# Antibody substitutions at an acidic helix of a Bacteroidales nucleotidyltransferase domain

This site on a Bacteroidales nucleotidyltransferase domain mixes carboxylates with nonpolar side chains along a helix and its adjoining loop. An antibody covering it must offset the cost of removing water from charged groups and exposed backbone.

Target sequence: MNRKELVKRLKYMIKSVAPNSQTILYGSEARGEAKQNSDIDILILVDKDTVSPMEEDVITAPIYDLEIETGTIISPIVMTRKAWEAAKRKTVFYYNVMKDGVLL

Starting antibody Fv: VH: EVQLVQSGAEVKKPGASVKVSCKASGYTSTKYTSHWVRQAPGQGLEWIGGIAAVPDNTKYRQKFQGRVTMTADTSTSTVYMELSSLRSEDTAVYYCARIINNDRSGVRIRALRVWGQGTLVTVSS VL: DVQVTQSPSSLSASVGDRVTITCRSSQSLLLSKRRIYRSWYLHKPGKAPQLLIYEVSNRLSGVPDRFSGSGSGTDFTLTISSLQPEDFATYYCMQLFALTVTFGQGTKVEIK

Folding the sequences together gives this model.
């Protein structure tokens, strides 16, 4: 399984545990500039008003199982869509993700 | 139960290379990482590096970068570690160990659970 | 690079003593704590290392319950509540992050 196949597997796994979510690949992987030790950076937007730590763990636990299995560092951020939209035009992070991000 | 069997002891001269093998027997999958750890006389355990079976992904301790190569043959469930430009300080027992991410178990042990018997490598002039 | 400092380097103890060994990881890993896994190993000369404790406090099946692990923040400990003759060995902590493994320096537990 190469890095592109890993990203594809992440997409389907996240849809399985969070069916109404939207996943955005960003950072060096999204730009096609990833190196051997680069993180796979993903933003997971969920359609809920709030996300508890337990609900976040349901989404991230299988991601970290893949991290151990493959030795590839995967850095998820879980946010509500509402919180993400509220960050519009307010953070450098928002601009960088929207500039380079790839919707999975 | 998974057992790891390593190749036999080696005696090498300075400047040579050594390649140690580690074969798994019993029920296995391709969902594992393999690690090489050595212990020189009078010293502690020293991690050399690790390799994921699939994908073929490696990470080496900085100290060994450029002198170590790890490879995996998933068809035989065997991993190899080759250490080049040997010095007397490389005299040690070399262990392979595995972290096994088995989807058939409800419990994953995120540690080096399975260890080989060790391979003595002696480097002397 | 991640560093893990283990103390003490050695100790002398008698059968029945309570023994505590401590490891401290570098503070640069605090930001990644949810996916950093910590474990303890026993190592005797001529034998492969043996896993005792995984994920800070979980005892591997077959390990006597006199062995326990705990930890918070950057610190994690192995405790042997009542030392037995077979427990005289060298103990190592270990930290796992993705493919990277880091061992402590080891603690030699010797008979007094």
């Amino acid at each position: 399984m190469n890095r592109k196949e890993l990203v594809k597997r992440l997409k389907y796994m996240i849809k399985s545990v969070a069916p109404n979510s939207q996943t955005i690949l960003y950072g060096s992987e999204a730009r096609g500039e990833a190196k051997q030790n680069s993180d796979i950076d993903i933003l997971i937007l969920v359609d809920k008003d709030t996300v508890s730590p337990m609900e976040e763990d349901v989404i991230t636990a299988p991601i970290y199982d893949l991290e151990i299995e493959t030795g590839t560092i995967i850095s998820p951020i879980v946010m509500t869509r509402k919180a993400w939209e509220a960050a519009k035009r307010k953070t450098v992070f928002y601009y960088n993700v929207m500039k380079d991000g790839v919707l999975l | 139960e998974v057992q790891l069997v390593q190749s036999g002891a080696e005696v090498k001269k300075p400047g040579a290379s050594v390649k140690v093998s580690c074969k798994a027997s019993g029920y296995t999958s391709t969902k594992y990482t393999s690690h090489w750890v050595r212990q020189a006389p009078g010293q502690g355990l020293e991690w050399i590096g690790g390799i994921a079976a699939v994908p073929d992904n490696t990470k080496y301790r900085q100290k060994f970068q450029g002198r170590v190569t790890m490879t995996a043959d998933t068809s035989t469930s065997t991993v190899y570690m080759e250490l080049s430009s040997l010095r007397s300080e490389d005299t040690a027992v070399y262990y392979c160990a595995r972290i096994i991410n088995n989807d058939r178990s409800g419990v994953r042990i995120r540690a080096l659970r399975v260890w080989g018997q060790g391979t003595l490598v002696t480097v002397s002039s | 690079d991640v560093q893990v400092t283990q103390s003490p380097s050695s100790l002398s103890a008698s059968v029945g003593d309570r023994v505590t060994i401590t490891c401290r990881s570098s503070q640069s890993l605090l930001l990644s704590k949810r996916r950093i896994y910590r474990s303890w190993y026993l190592h005797k000369p001529g034998k492969a290392p043996q896993l005792l404790i995984y994920e800070v406090s979980n005892r591997l099946s077959g390990v006597p319950d006199r062995f326990s692990g705990s930890g918070s923040g950057t610190d994690f400990t192995l405790t042997i509540s009542s030392l037995q003759p077979e427990d005289f060995a060298t103990y190592y902590c270990m930290q796992l992050f993705a493919l990277t493994v880091t061992f402590g320096q080891g603690t030699k537990v010797e008979i007094k």

All structures and binding effects described here come from computed models of the complex, not from measurement. Antibody residues carry H: or L: for the heavy or light chain and are numbered sequentially along each; target residues have no prefix. Each step modifies the parent, the best design up to that point.

## CDR-L1 and CDR-H2 along the helix

Step 1, L:R35Y, replaces an arginine that lies against Tyr64 and forms a salt bridge with Glu67. It is predicted to weaken binding, and the parent stands. The variant cannot be placed reliably, but loss of the charge pair is a plausible cause.

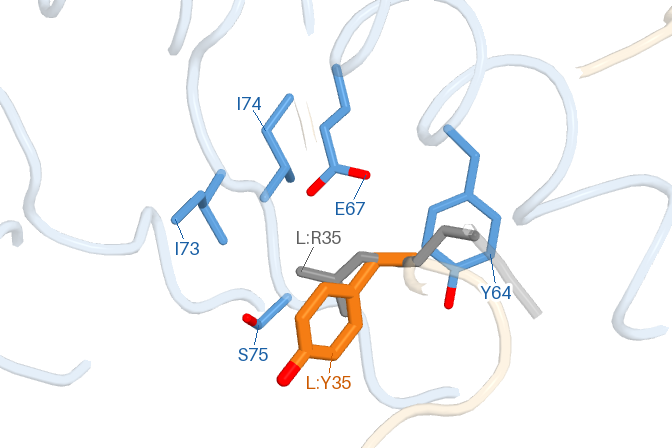
L:R35Y near Tyr64 and Glu67, with the old side chain gray, the new one orange and target residues blue. In every panel, a dashed line is a polar contact in that particular model; the discussion ignores those that don't recur across predictions.

In step 2, H:P55N alters a proline resting on Thr70. The substitution is expected to enhance affinity greatly and is carried forward. H:Asn55 hydrogen-bonds to the Thr70 backbone, while H:Val54 trades packing against Met1 for a backbone hydrogen bond with it and contacts with Glu69 and Thr70. Replacing proline probably both supplies a donor and lets the loop settle differently.

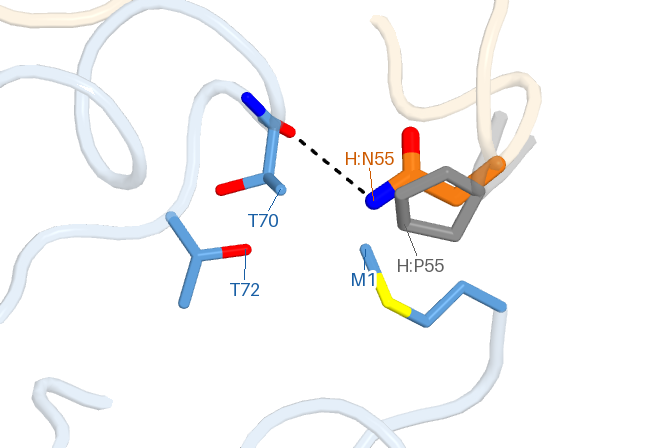
H:P55N beside Met1, Thr70 and Thr72.

## CDR-H3 and the light-chain contacts

Step 3 introduces H:R108Q. This arginine pairs with Asp65 in the starting model but has no persistent contact in the parent. The change is predicted to be strongly deleterious and is dropped. No dependable pose emerges; the charge may matter near this acidic helix even without a fixed partner.

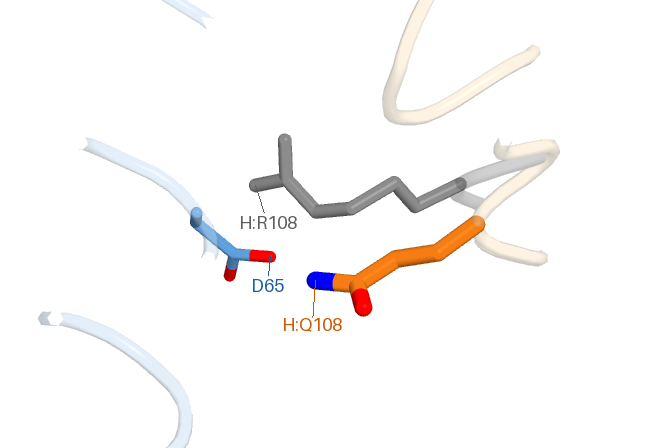
H:R108Q superimposed on the parent's pose, near Asp65.

Step 4, L:F97R, exchanges the ring that contacts Ile73 for a cation. Binding is predicted to weaken, so phenylalanine stays. L:Arg97 forms a salt bridge with Glu67, but the Ile73 contact disappears, as does a hydrogen bond from L:Arg35 to the Ile74 backbone. The added charge pair apparently fails to repay these losses.

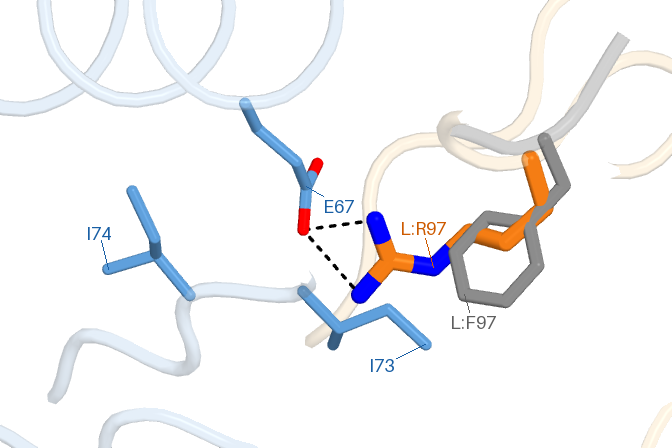
L:F97R with Glu67, Ile73 and Ile74.

With H:R108L, step 5 places leucine where the parent's arginine lacks a stable partner. This is expected to reduce affinity sharply and is not retained. The binding mode is uncertain, but the similar results with polar and nonpolar neutral residues suggest a need for positive charge.

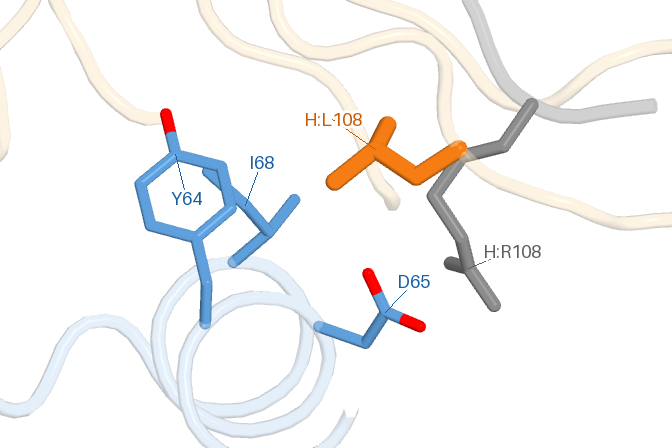
H:R108L near Tyr64, Asp65 and Ile68.

Step 6, L:F97A/L:L99Q, changes the residues covering Ile73 and Gly71, respectively. The pair is predicted to be highly deleterious, leaving the parent in place. The complex is not confidently modelled. Loss of nonpolar cover over the target loop may be responsible, though the two effects cannot be separated.

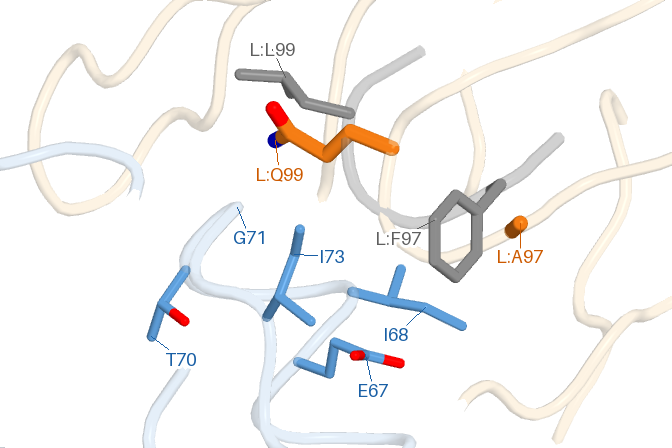
L:F97A/L:L99Q near Gly71 and Ile73.

In step 7, L:R35S shortens the side chain that engages Tyr64, Glu67 and the Ile74 backbone. Reduced affinity is expected, and arginine is kept. Serine still touches Tyr64 and hydrogen-bonds to Glu67, but lacks the salt bridge and backbone bond. Together with the tyrosine variant, this suggests that both charge and reach count.

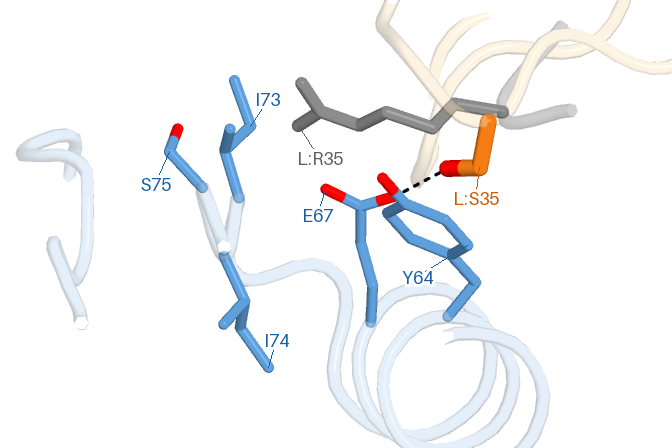
L:R35S with Tyr64, Glu67 and Ile74.

## Packing around Ile68 and Glu69

Step 8, H:V54L, enlarges a valine that contacts Glu69 and Thr70 and shares a backbone hydrogen bond with Met1. It is predicted to be neutral, and valine remains. Leucine gives up those interactions to lie against Met1, as H:Asn55 now also does, and H:Asn101 gains a hydrogen bond to Asp65. Gains and losses seem to cancel.

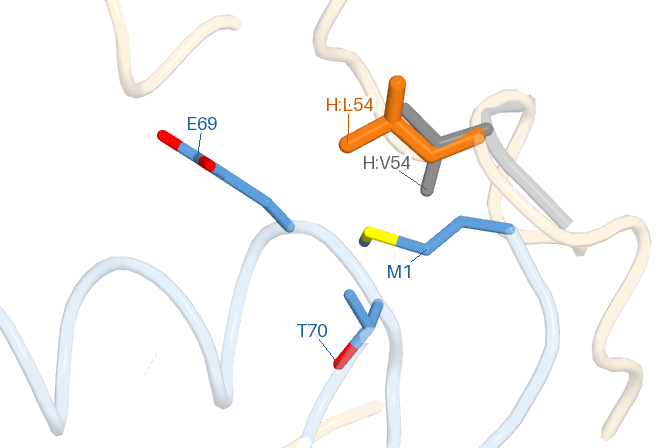
H:V54L among Met1, Glu69 and Thr70.

Step 9 makes H:N101F at an asparagine with no consistent target contact. The substitution is predicted to strengthen binding and enters the parent. The ring lies across Ile68 and Glu69, probably burying nonpolar surface that asparagine leaves unused.

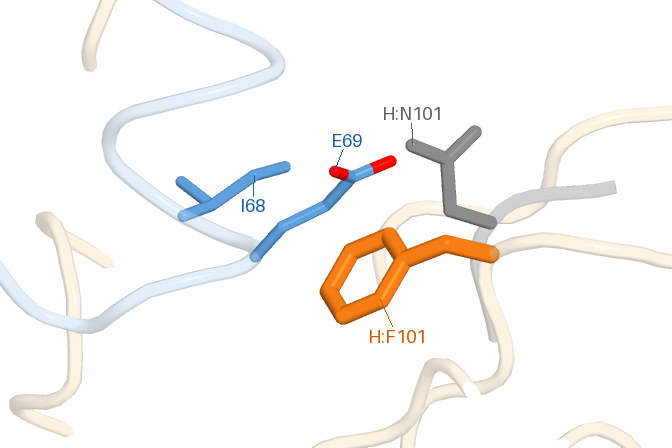
H:N101F beside Ile68 and Glu69.

Step 10, H:F101V/L:L99V, shrinks both that ring on Ile68 and Glu69 and the leucine on Gly71. A large reduction in affinity is expected, and neither change is kept. H:Val101 touches Asp65 and Ile68 but misses Glu69, while L:Val99 still meets Gly71. Shorter side chains may pack less fully, although neither substitution is tested alone.

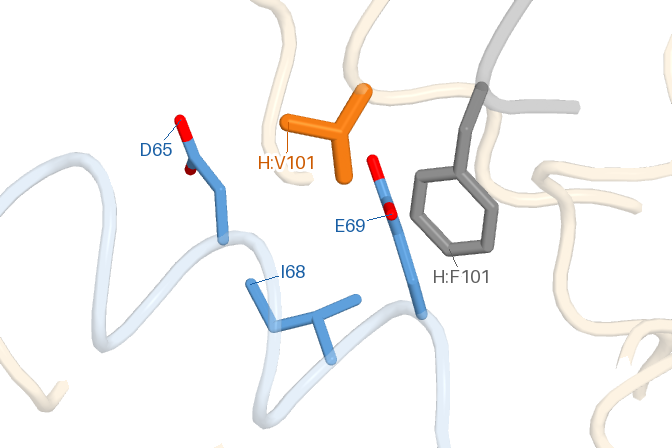
H:F101V with Asp65, Ile68 and Glu69.

In step 11, H:F101L changes only the ring over Ile68 and Glu69. Predicted affinity is essentially unchanged, so the parent keeps phenylalanine. Leucine preserves both contacts, implying that nonpolar reach matters more here than aromaticity.

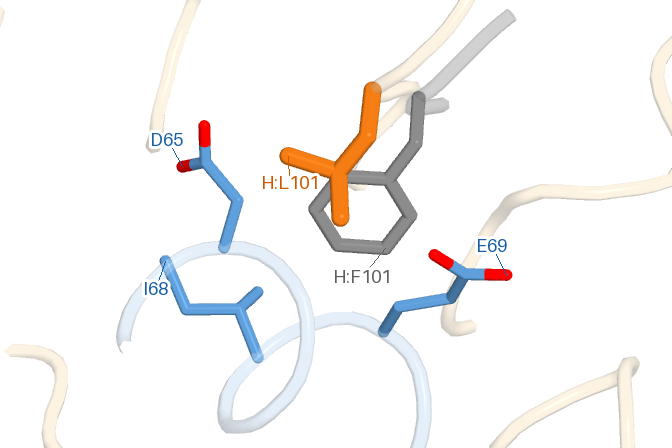
H:F101L near Asp65, Ile68 and Glu69.

## The Asp57 and Thr70 ends of the site

Step 12, L:R34F, replaces an arginine that lies against Asp57 and forms a salt bridge with it. The substitution is predicted to weaken binding severely and is discarded. Phenylalanine contacts Asp57 and Ala61, probably covering the carboxylate without balancing its charge.

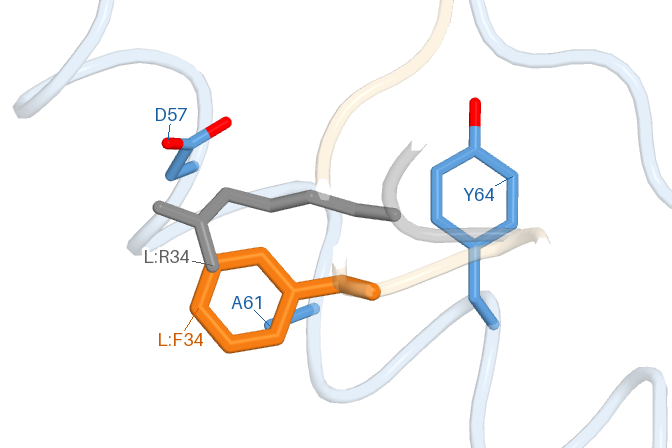
L:R34F with Asp57, Ala61 and Tyr64.

Step 13, H:N55S/L:R34K, alters the asparagine bonded to the Thr70 backbone and the arginine paired with Asp57. The combination is predicted to be beneficial and becomes the parent. Serine keeps the hydrogen bond and adds packing against Thr70; lysine keeps the salt bridge and also reaches Tyr64. Nearby, H:Asn57 switches a hydrogen bond from the Gly71 backbone to Thr72. A closer fit at either end could account for the gain.

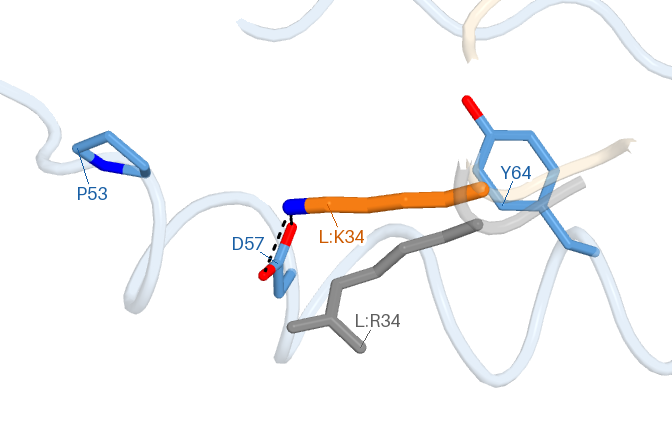
L:R34K near Pro53, Asp57 and Tyr64.

In step 14, H:A52R/H:S55T enlarges two residues touching Thr70, including the serine bonded to its backbone. The pair is expected to reduce affinity greatly and is set aside. No reliable pose is obtained. Crowding around Thr70 is plausible but cannot be assigned to either substitution.

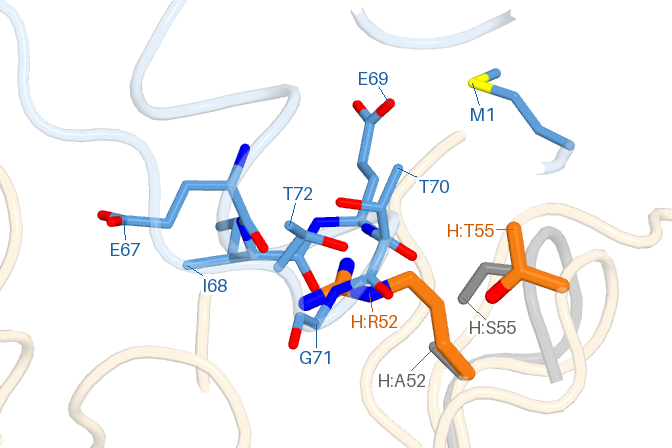
H:A52R/H:S55T superimposed on the parent's pose, near Met1, Thr70 and Gly71.

Step 15, H:N57T, replaces an asparagine that hydrogen-bonds to Thr72 and the Thr70 backbone. Much weaker binding is predicted, so asparagine stays. Threonine holds only the Thr70 bond, and L:Lys34 loses contact with Tyr64. The longer amide appears better able to span both partners.

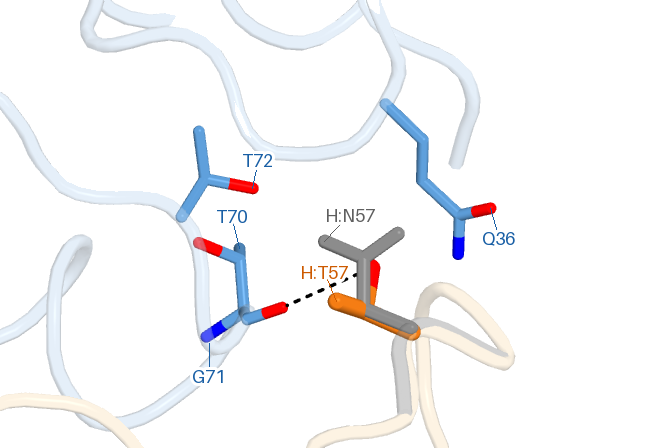
H:N57T with Gln36, Thr70, Gly71 and Thr72.

## The surface from Ile68 to Ile73

Step 16, H:F101W/L:F97K, changes one phenylalanine on Ile68 and Glu69 and another on Ile73. It is predicted to be strongly deleterious, and both phenylalanines remain. The variant's placement is uncertain. Tryptophan may be too bulky, or lysine may suit L:97 as poorly as arginine does.

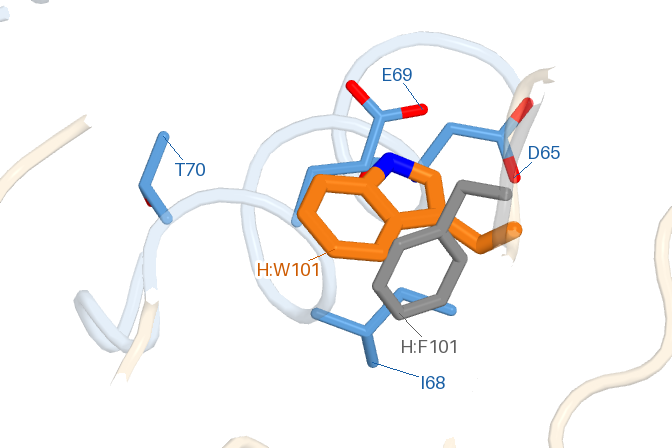
H:F101W superimposed on the parent's pose, near Ile68 and Glu69.

Step 17, L:Y37F/L:L99G, removes the hydroxyl from a tyrosine touching Ile68 and the side chain resting on Gly71. Affinity is expected to fall steeply, and the parent is retained. L:Phe37 still meets Ile68, but L:Gly99 only grazes Glu67 and Ile68. The antibody shifts, losing the H:Ala52 contact with Thr70 and the H:Val54 bond to Met1, while H:Lys31 moves away from the like-charged Arg9. The leucine may brace the pose, although a role for the hydroxyl cannot be excluded.

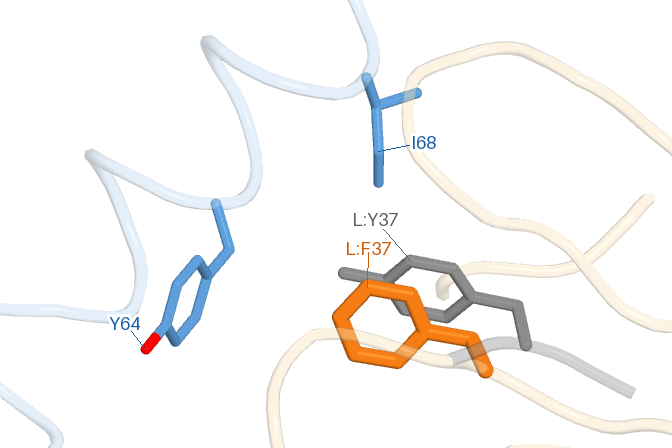
L:Y37F beside Tyr64 and Ile68.

## The whole interface

The best design is that of step 13. It carries H:P55S/H:N101F/L:R34K relative to the start and is predicted to bind far more strongly, with a confidently modelled interface.

Final antibody Fv: VH: EVQLVQSGAEVKKPGASVKVSCKASGYTSTKYTSHWVRQAPGQGLEWIGGIAAVSDNTKYRQKFQGRVTMTADTSTSTVYMELSSLRSEDTAVYYCARIIFNDRSGVRIRALRVWGQGTLVTVSS VL: DVQVTQSPSSLSASVGDRVTITCRSSQSLLLSKKRIYRSWYLHKPGKAPQLLIYEVSNRLSGVPDRFSGSGSGTDFTLTISSLQPEDFATYYCMQLFALTVTFGQGTKVEIK

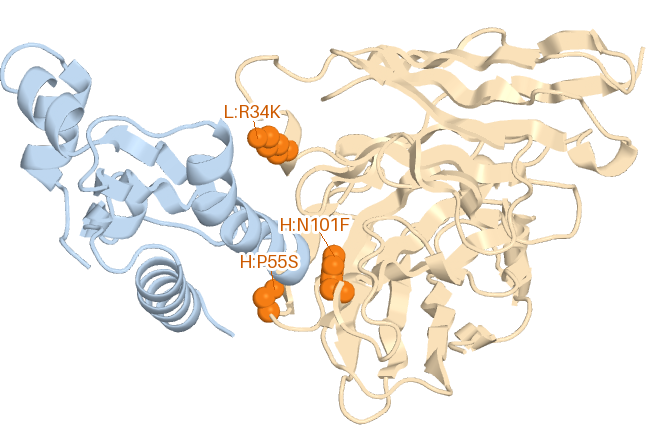
The final complex, with the target pale blue, the antibody pale orange and side chains that differ from the start as orange spheres.

The predictions favor cations along the acidic helix: L:Lys34 at Asp57, L:Arg35 at Glu67, and H:Arg108 at Asp65 and Glu69, alongside the unvaried H:Arg110 at Asp65. They favor substantial nonpolar side chains beside these charges, with phenylalanine or leucine at H:101 over Ile68 and Glu69, and phenylalanine at L:97 against Ile73. Leucine at L:99 also appears preferred, though it is varied only in pairs. At the helix end, the models prefer compact hydrogen-bond donors, with H:Ser55 and H:Asn57 engaging the Thr70 backbone.

The predictions disfavor neutralizing the tested cations, trading the Ile73 contact for another charge, and shortening H:Asn57. With less certainty, they also argue against adding bulk around Thr70 or trimming the nonpolar cover over Ile68 and Gly71.